# Side-chain replacements in a minibinder against a Bacteroidota glyoxalase

The starting design was a 63-residue minibinder that laid its four strands and their loops against the helices of a glyoxalase from Bacteroidota. Every structure and outcome here was computed by a structure prediction model, and nothing was measured.

Target sequence: MSNPDPRLQLRPEVVTQPTSQPTEAFMHETLRPILKLQNAHFLLITRHFLAKRKVRLETLSAAQRLQQISHSIARDNRLRGLLFGCVLGQFTETELAFYLDNESEVNRRITHLLVERIQTQMEVLLLPV

Starting binder sequence: QYSEDIKVHVTIGDELILILLKEGDIVLTQFPSSKEIKTNIYKESDPLYKKLYDLIKELSKQQ

The predicted pose of the binder on its target:
């Protein structure tokens, strides 16, 4: 009897909706817990890249700040690569295999969840360091 | 009264859509399967605002 994968033991509980669609199930059962687990890293990385790109969120309206987040994740390959690395690095081997078999759709779902999570925590990004 | 922050998700066709009501503005982000992510901002003066606001309120009851 082997020990459970330690990565699974780190994950917080997340209330999910049942689904029979495999990529929907993966989103709810794997991605959302991992994004919650890695939340602080996402915010730190995003803040760092906004500073590197000389983006001053405080000069933007609330709506423009939200638009800036989706733009940065869509267009900044280094930011996107680090955020995705934080997610993929938390996969078990079985979860990674599923991801590699469904890359296009799972990438879209990761992007959606990252944008949503970071946008809804804008006030944290606006705090002084 | 638009002081309430609301977040809803919807799928229309093959597109995932995230809609946020934030400080009276509607921020709509589309995640299409084959195109770049797109975010649009709708202010109260936009002719579509009322319909989008009503949709947001209805969807928030379901989620």
């Amino acid at each position: 009897m082997s020990n459970p994968d330690p990565r699974l033991q780190l994950r917080p509980e997340v209330v999910t909706q049942p689904t029979s669609q495999p990529t929907e199930a993966f989103m709810h059962e794997t991605l959302r817990p991992i994004l919650k687990l890695q939340n602080a890293h996402f915010l730190l990385i995003t803040r760092h890249f906004l500073a590197k790109r000389k983006v001053r969120l405080e000069t933007l309206s609330a709506a423009q700040r939200l638009q800036q987040i989706s733009h940065s994740i869509a267009r900044d390959n280094r930011l996107r690569g680090l955020l995705f690395g934080c997610v993929l690095g938390q996969f078990t081997e079985t979860e990674l295999a599923f991801y590699l078999d469904n890359e296009s759709e799972v990438n879209r779902r990761i992007t959606h969840l990252l944008v949503e999570r970071i946008q809804t925590q804008m006030e944290v990004l606006l705090l002084p360091v | 009264q638009y002081s309430e922050d609301i977040k809803v998700h919807v799928t229309i066709g093959d597109e995932l859509i995230l809609i946020l009501l934030k400080e009276g503005d509607i921020v709509l982000t589309q995640f299409p399967s084959s195109k770049e992510i797109k975010t649009n901002i709708y202010k109260e003066s936009d002719p579509l605002y009322k319909k989008l606001y009503d949709l947001i309120k209805e969807l928030s009851k379901q989620q």

Binder residues L20, K22 and V27 covered target L66, while T39 and I41 on the fourth strand met target Q67. Binder F31 lay against target R108, T111, H112 and V115, with binder L16 nearby. The backbones of binder D14 and F31 hydrogen-bonded to target R108, and K7 and H9 on the first strand engaged target E116.

All replacements were in the binder. Each trial was built on, and compared with, the baseline, meaning the best design up to that point.

## Trial 1: E4K

E4K came out ahead in the prediction and became the baseline. Neither glutamate nor lysine held a steady target contact from this loop position, so the contacts did not explain the gain. The charge reversal may have acted through longer-range electrostatics.

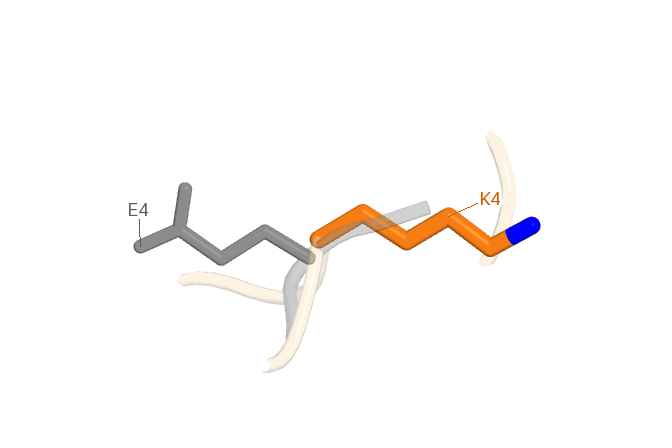
E4K, with the old side chain gray and the new one orange; target residues, blue in close-ups, are too distant to appear here. Throughout, dashed lines are the polar contacts of just the one model drawn; the text follows the consensus of the predictions, so the two can differ.

## Trial 2: Q30P

Q30P made binding far less likely, by the model. Q30, on the third strand, had no lasting target contact, yet the variant could not be placed reliably. Proline lacks a backbone NH and restricts backbone geometry, so it may have distorted the strand just before binder F31.

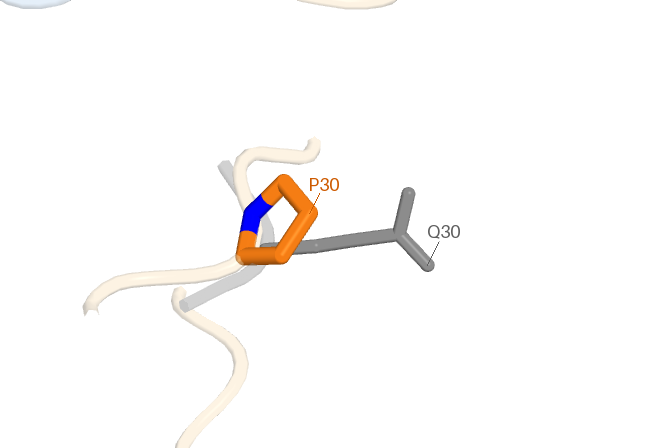
Q30P laid onto the earlier pose, with no target residue near enough to draw.

## Trial 3: D14M

D14M was predicted to weaken binding. The loop aspartate had hydrogen-bonded to target R108 through its backbone, and the methionine variant had no well-defined placement. Methionine has the same backbone groups, so the loss may have involved loop shape or the missing negative charge.

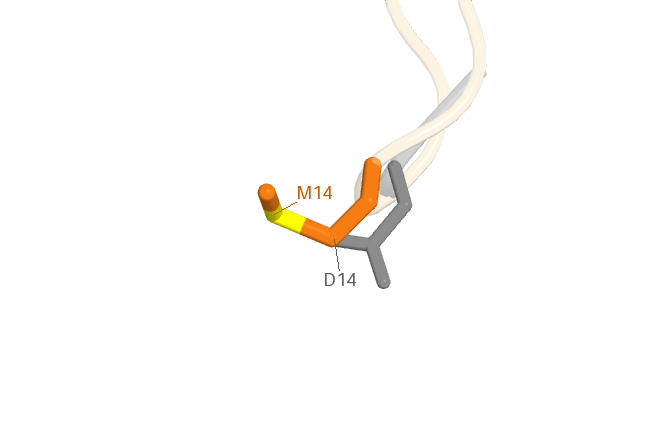
D14M, with no target residue within drawing distance.

## Trial 4: D14K

With D14K, the design came out behind in the prediction. Its position on the target was again uncertain. Since both neutral and positive replacements lost ground, aspartate plausibly suited either the turn itself or the basic region around target R108 and R109.

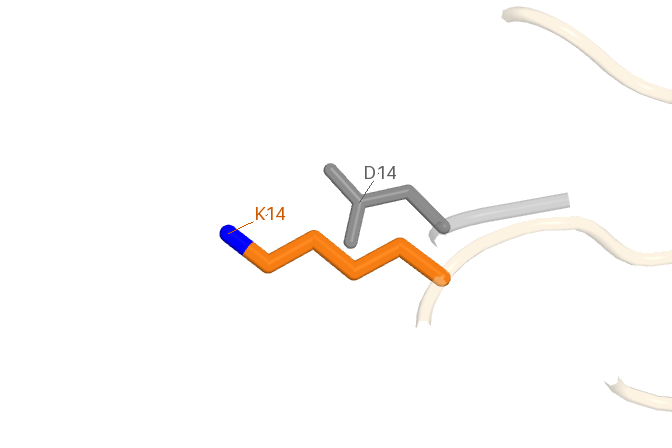
D14K superimposed on the earlier pose, with no target residue close enough to show.

## Trial 5: L18K+E23Q+I37V

The model rated L18K+E23Q+I37V less likely to bind. On the second strand, L18 had rested against target E116, whereas K18 hydrogen-bonded to target Q119. Binder position 23 grazed target A62 either way. The shorter V37 only brushed target S70, A74 and T111, where isoleucine had packed.

Binder L16 also lost its packing on target R108 and R109, and binder F31 lost its backbone bond to R108. Looser packing was a plausible cause, but no replacement was tested alone.

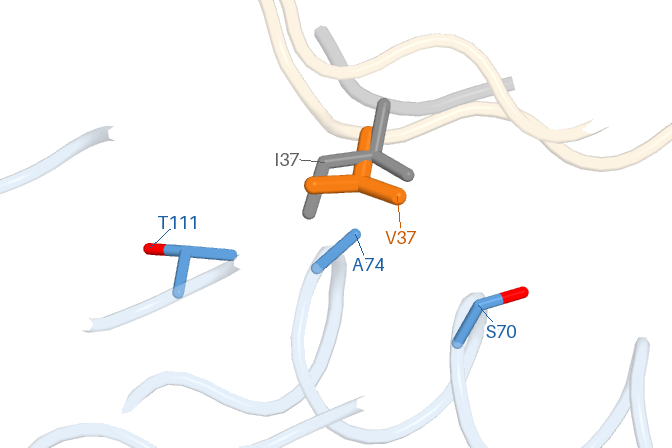
I37V beside target S70, A74 and T111.

## Trial 6: Q30P+K57I+S60A

Q30P+K57I+S60A fell far behind in the prediction. None of the original residues had steadily touched the target, and no reliable complex emerged. Q30P alone had already done similar damage, so the proline could account for this result, leaving the effects of the two helix replacements unknown.

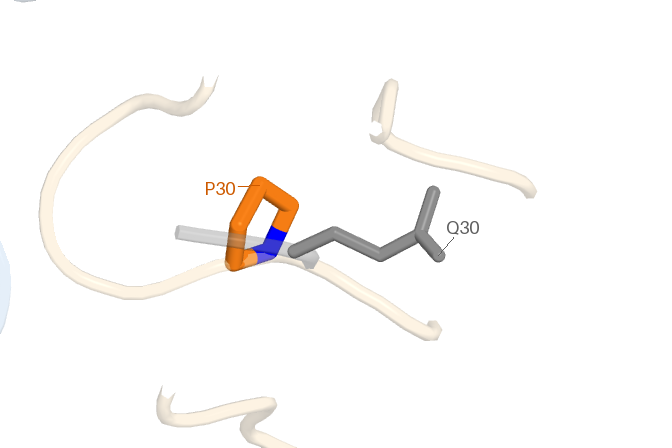
Q30P from this variant, overlaid on the earlier pose, with no target residue in drawing range.

## Trial 7: L16Q

Predicted binding weakened with L16Q. The second-strand leucine had leaned on target R108 and R109. Glutamine instead touched target R108 and H112 and hydrogen-bonded to the histidine, while binder F31 lost its backbone bond to R108. The new polar contact apparently did not repay what it displaced.

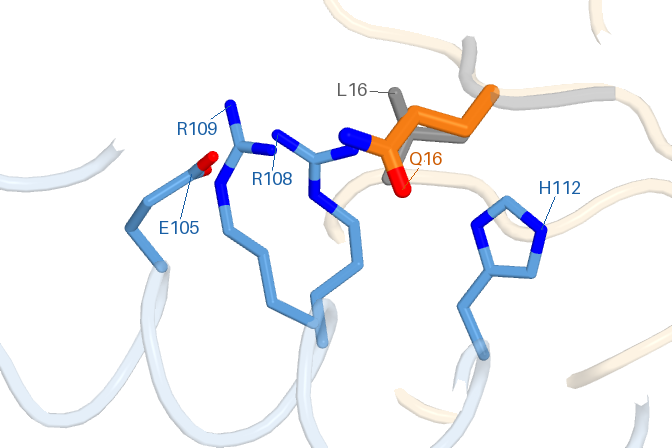
L16Q among target E105, R108, R109 and H112.

## Trial 8: F31L

F31L left the design far less likely to bind, by the model. This loop phenylalanine had covered target T111, H112 and V115 while its backbone bonded to target R108. With leucine, the binder found no dependable seat. Hydrophobicity alone seemed insufficient, and the patch probably needed the broad, flat ring.

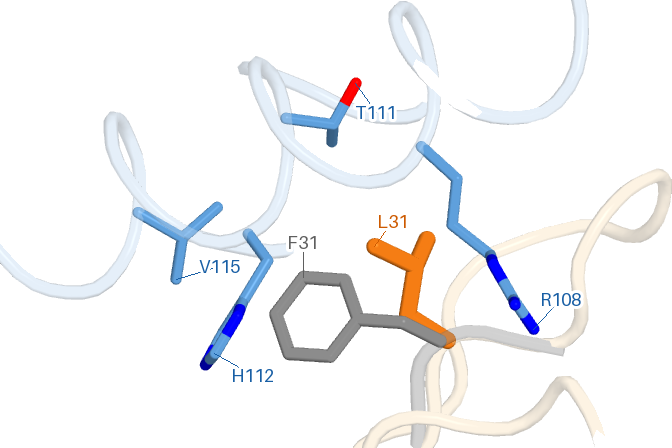
F31L laid onto the earlier pose, with target R108, T111, H112 and V115.

## Trial 9: K7R+L16I+I41Q

K7R+L16I+I41Q was predicted to weaken binding greatly. In the baseline, K7 formed a salt bridge with target E116, L16 met target R108 and R109, and I41 lay on target A63, Q64 and Q67. The variant's placement was too uncertain to read new contacts. Two replacements were conservative, but three contact regions changed together, so the cause stayed unresolved.

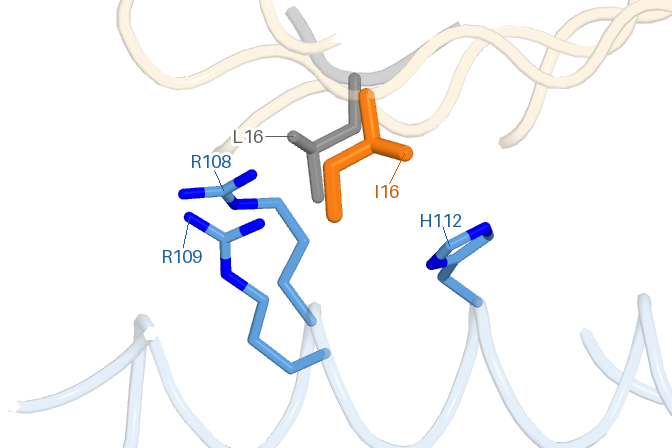
L16I near target R108, R109 and H112.

## Trial 10: K22R+V27S+N40L

The prediction put K22R+V27S+N40L far behind the baseline. Binder K22 had contacted target A62 and L66, V27 had covered target A63 and L66, and N40 had skimmed target Q67. The variant gave no trustworthy arrangement. A small, polar serine facing that nonpolar patch was a reasonable suspect, although it was not isolated.

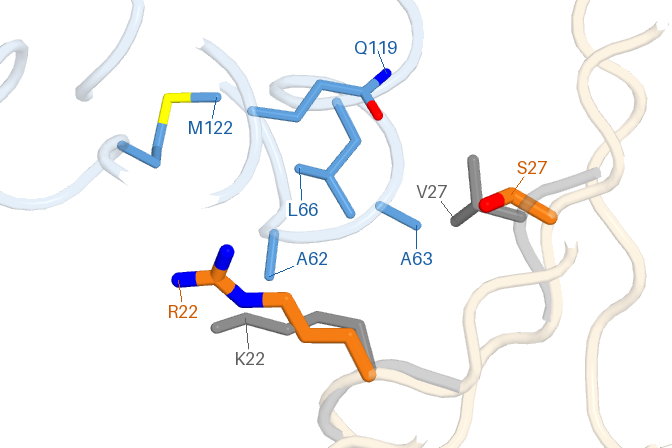
K22R and V27S overlaid on the earlier pose, with target A62, A63, L66, Q119 and M122.

## Trial 11: K22I

K22I left predicted binding about the same and was not kept. Isoleucine touched target A62 and L66 just as lysine had. This suggested that the loop position contributed mainly hydrocarbon surface, with little need for the charge.

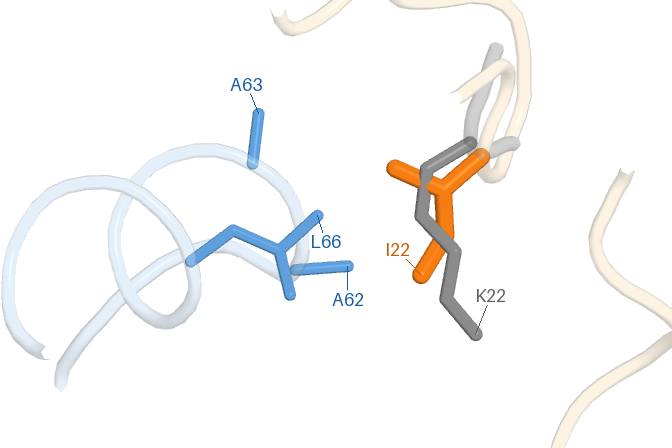
K22I next to target A62, A63 and L66.

## Trial 12: H9K+T11S+E44K

H9K+T11S+E44K came out far ahead in the prediction and joined E4K in the baseline. On the first strand, H9 had only grazed target H112 and E116 in the previous baseline. K9 lay against target E116 and T120 and formed a salt bridge with E116. S11 added a hydrogen bond to that glutamate, where T11 had made no steady contact. Loop position 44 had no steady target partner before or after.

The binder also shifted. Its Y2 now touched target T120, its S3 made a backbone-to-backbone hydrogen bond with T120, and its K4 reached target E123. In exchange, binder K7 released target E116, and binder D14 lost its backbone bond to target R108. Better pairing with the glutamate and the newly engaged N-terminus probably drove the gain, but the credit belonged to the whole set.

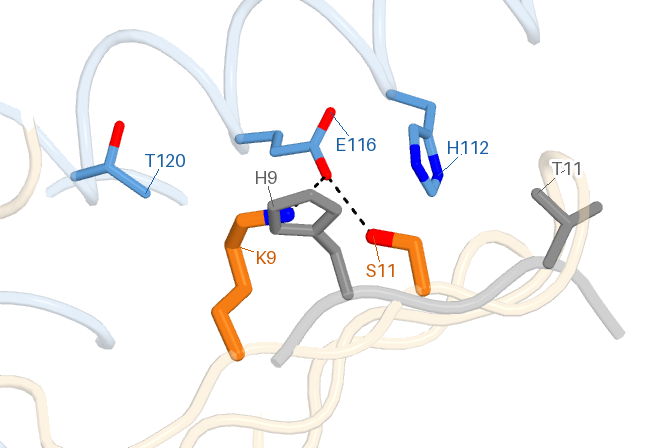
H9K and T11S with target H112, E116 and T120, the old binder laid onto the new pose.

## Trial 13: L16I+L21I+Q62K

By the model, L16I+L21I+Q62K was far less likely to bind. I16 made firmer contact with target H112 than leucine had, but I21 lost the second strand's hold on target A62, A63 and L66. Binder position 62, in the helix, had no steady contact either way.

The pose moved, and the N-terminal contacts with target T120 and E123 disappeared. The older bonds of binder K7 and D14 returned, while binder K9 approached the like-charged target R32. Isoleucine's branch near the backbone may have fitted poorly at position 21, though this was not tested separately.

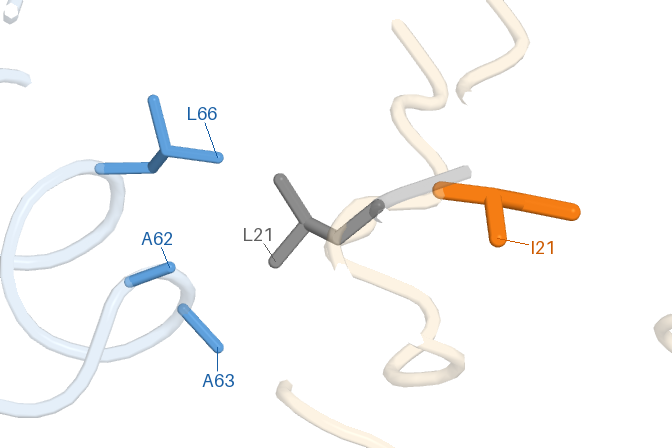
L21I with target A62, A63 and L66.

## Trial 14: T39V

T39V weakened binding in the prediction. The fourth-strand threonine had hydrogen-bonded to target S70 and, through its backbone, to target Q67. Valine touched both residues but made neither bond. Because the two side chains are similar in size, the hydroxyl was probably what mattered.

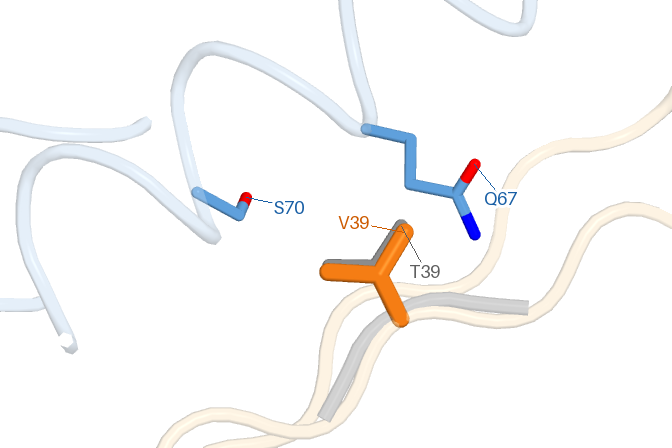
T39V facing target Q67 and S70.

## Trial 15: I6V+S34T+I41L

I6V+S34T+I41L finished far behind in the prediction. V6 lost the contact that isoleucine had made with target T120. T34 kept target S104 but traded R108 for N107, and L41 kept target A63 and Q67 but lost Q64.

Elsewhere, binder L21 left target L66 and binder D25 left target A63. A new salt bridge from binder E15 to target R108, and packing of binder I37 on target S70, apparently could not offset these scattered losses.

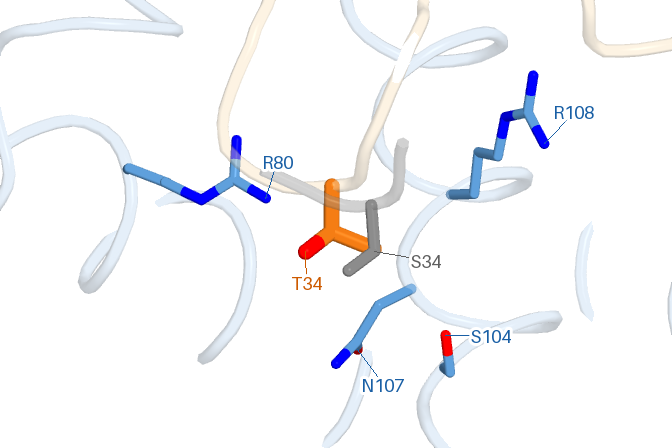
S34T amid target R80, S104, N107 and R108.

## Trial 16: K4Y

The model predicted much weaker binding for K4Y. Lysine had lain along target E123 and hydrogen-bonded to it through the binder's backbone. Tyrosine rested on target T120 instead, and the pose shifted.

Binder Y2 lost target T120, and binder D5 lost target A62. Binder S3 exchanged its backbone-to-backbone bond with T120 for packing there and other hydrogen bonds to the backbones of target T120 and M122. The new ring may have displaced Y2 and so rearranged the loop.

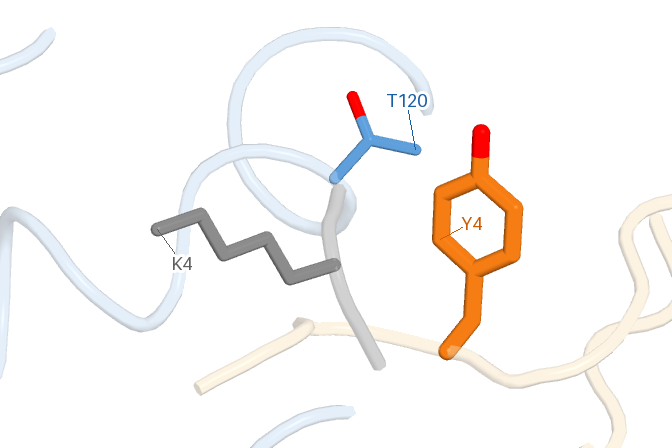
K4Y beside target T120, the old binder laid onto the new pose.

## The final design

The best design was E4K+H9K+T11S+E44K, from trial 12. It came out far ahead of the start in the prediction, with a confidently modelled interface.

Final binder sequence: QYSKDIKVKVSIGDELILILLKEGDIVLTQFPSSKEIKTNIYKKSDPLYKKLYDLIKELSKQQ

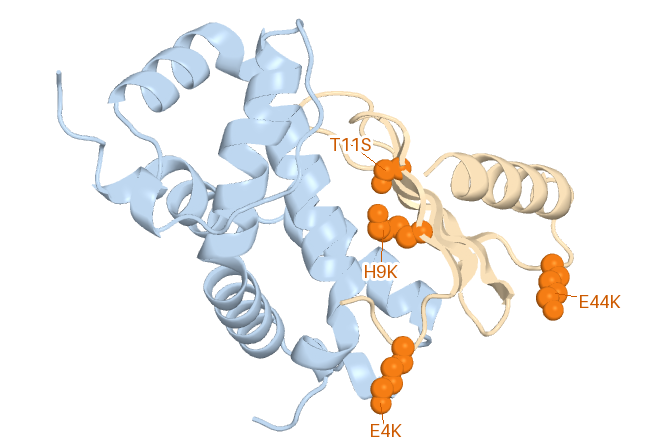
The whole final complex, with the target pale blue, the binder pale orange and side chains that differ from the start as orange spheres.

## What this target wants from a binder

The predictions favored a positive charge and a small hydrogen-bonding side chain facing target E116, supplied together by binder K9 and S11. They also favored an N-terminal loop seated on target T120 and E123 through binder Y2, S3, K4 and I6.

Nonpolar side chains carried much of the rest: binder I19, L21 and V27 around target L66, binder I37 against target I73, A74 and T111, and binder I41 by target A63, Q64 and Q67. Single replacements supported an aromatic ring at binder position 31, a hydroxyl at 39 and aspartate at 14, which in the final pose formed a salt bridge with target R109.

The predictions argued against proline at binder position 30, tyrosine at 4 and, in the earlier pose, glutamine at 16. Combinations that shortened or reshaped the nonpolar contacts also fared poorly, even when they added a hydrogen bond or salt bridge elsewhere.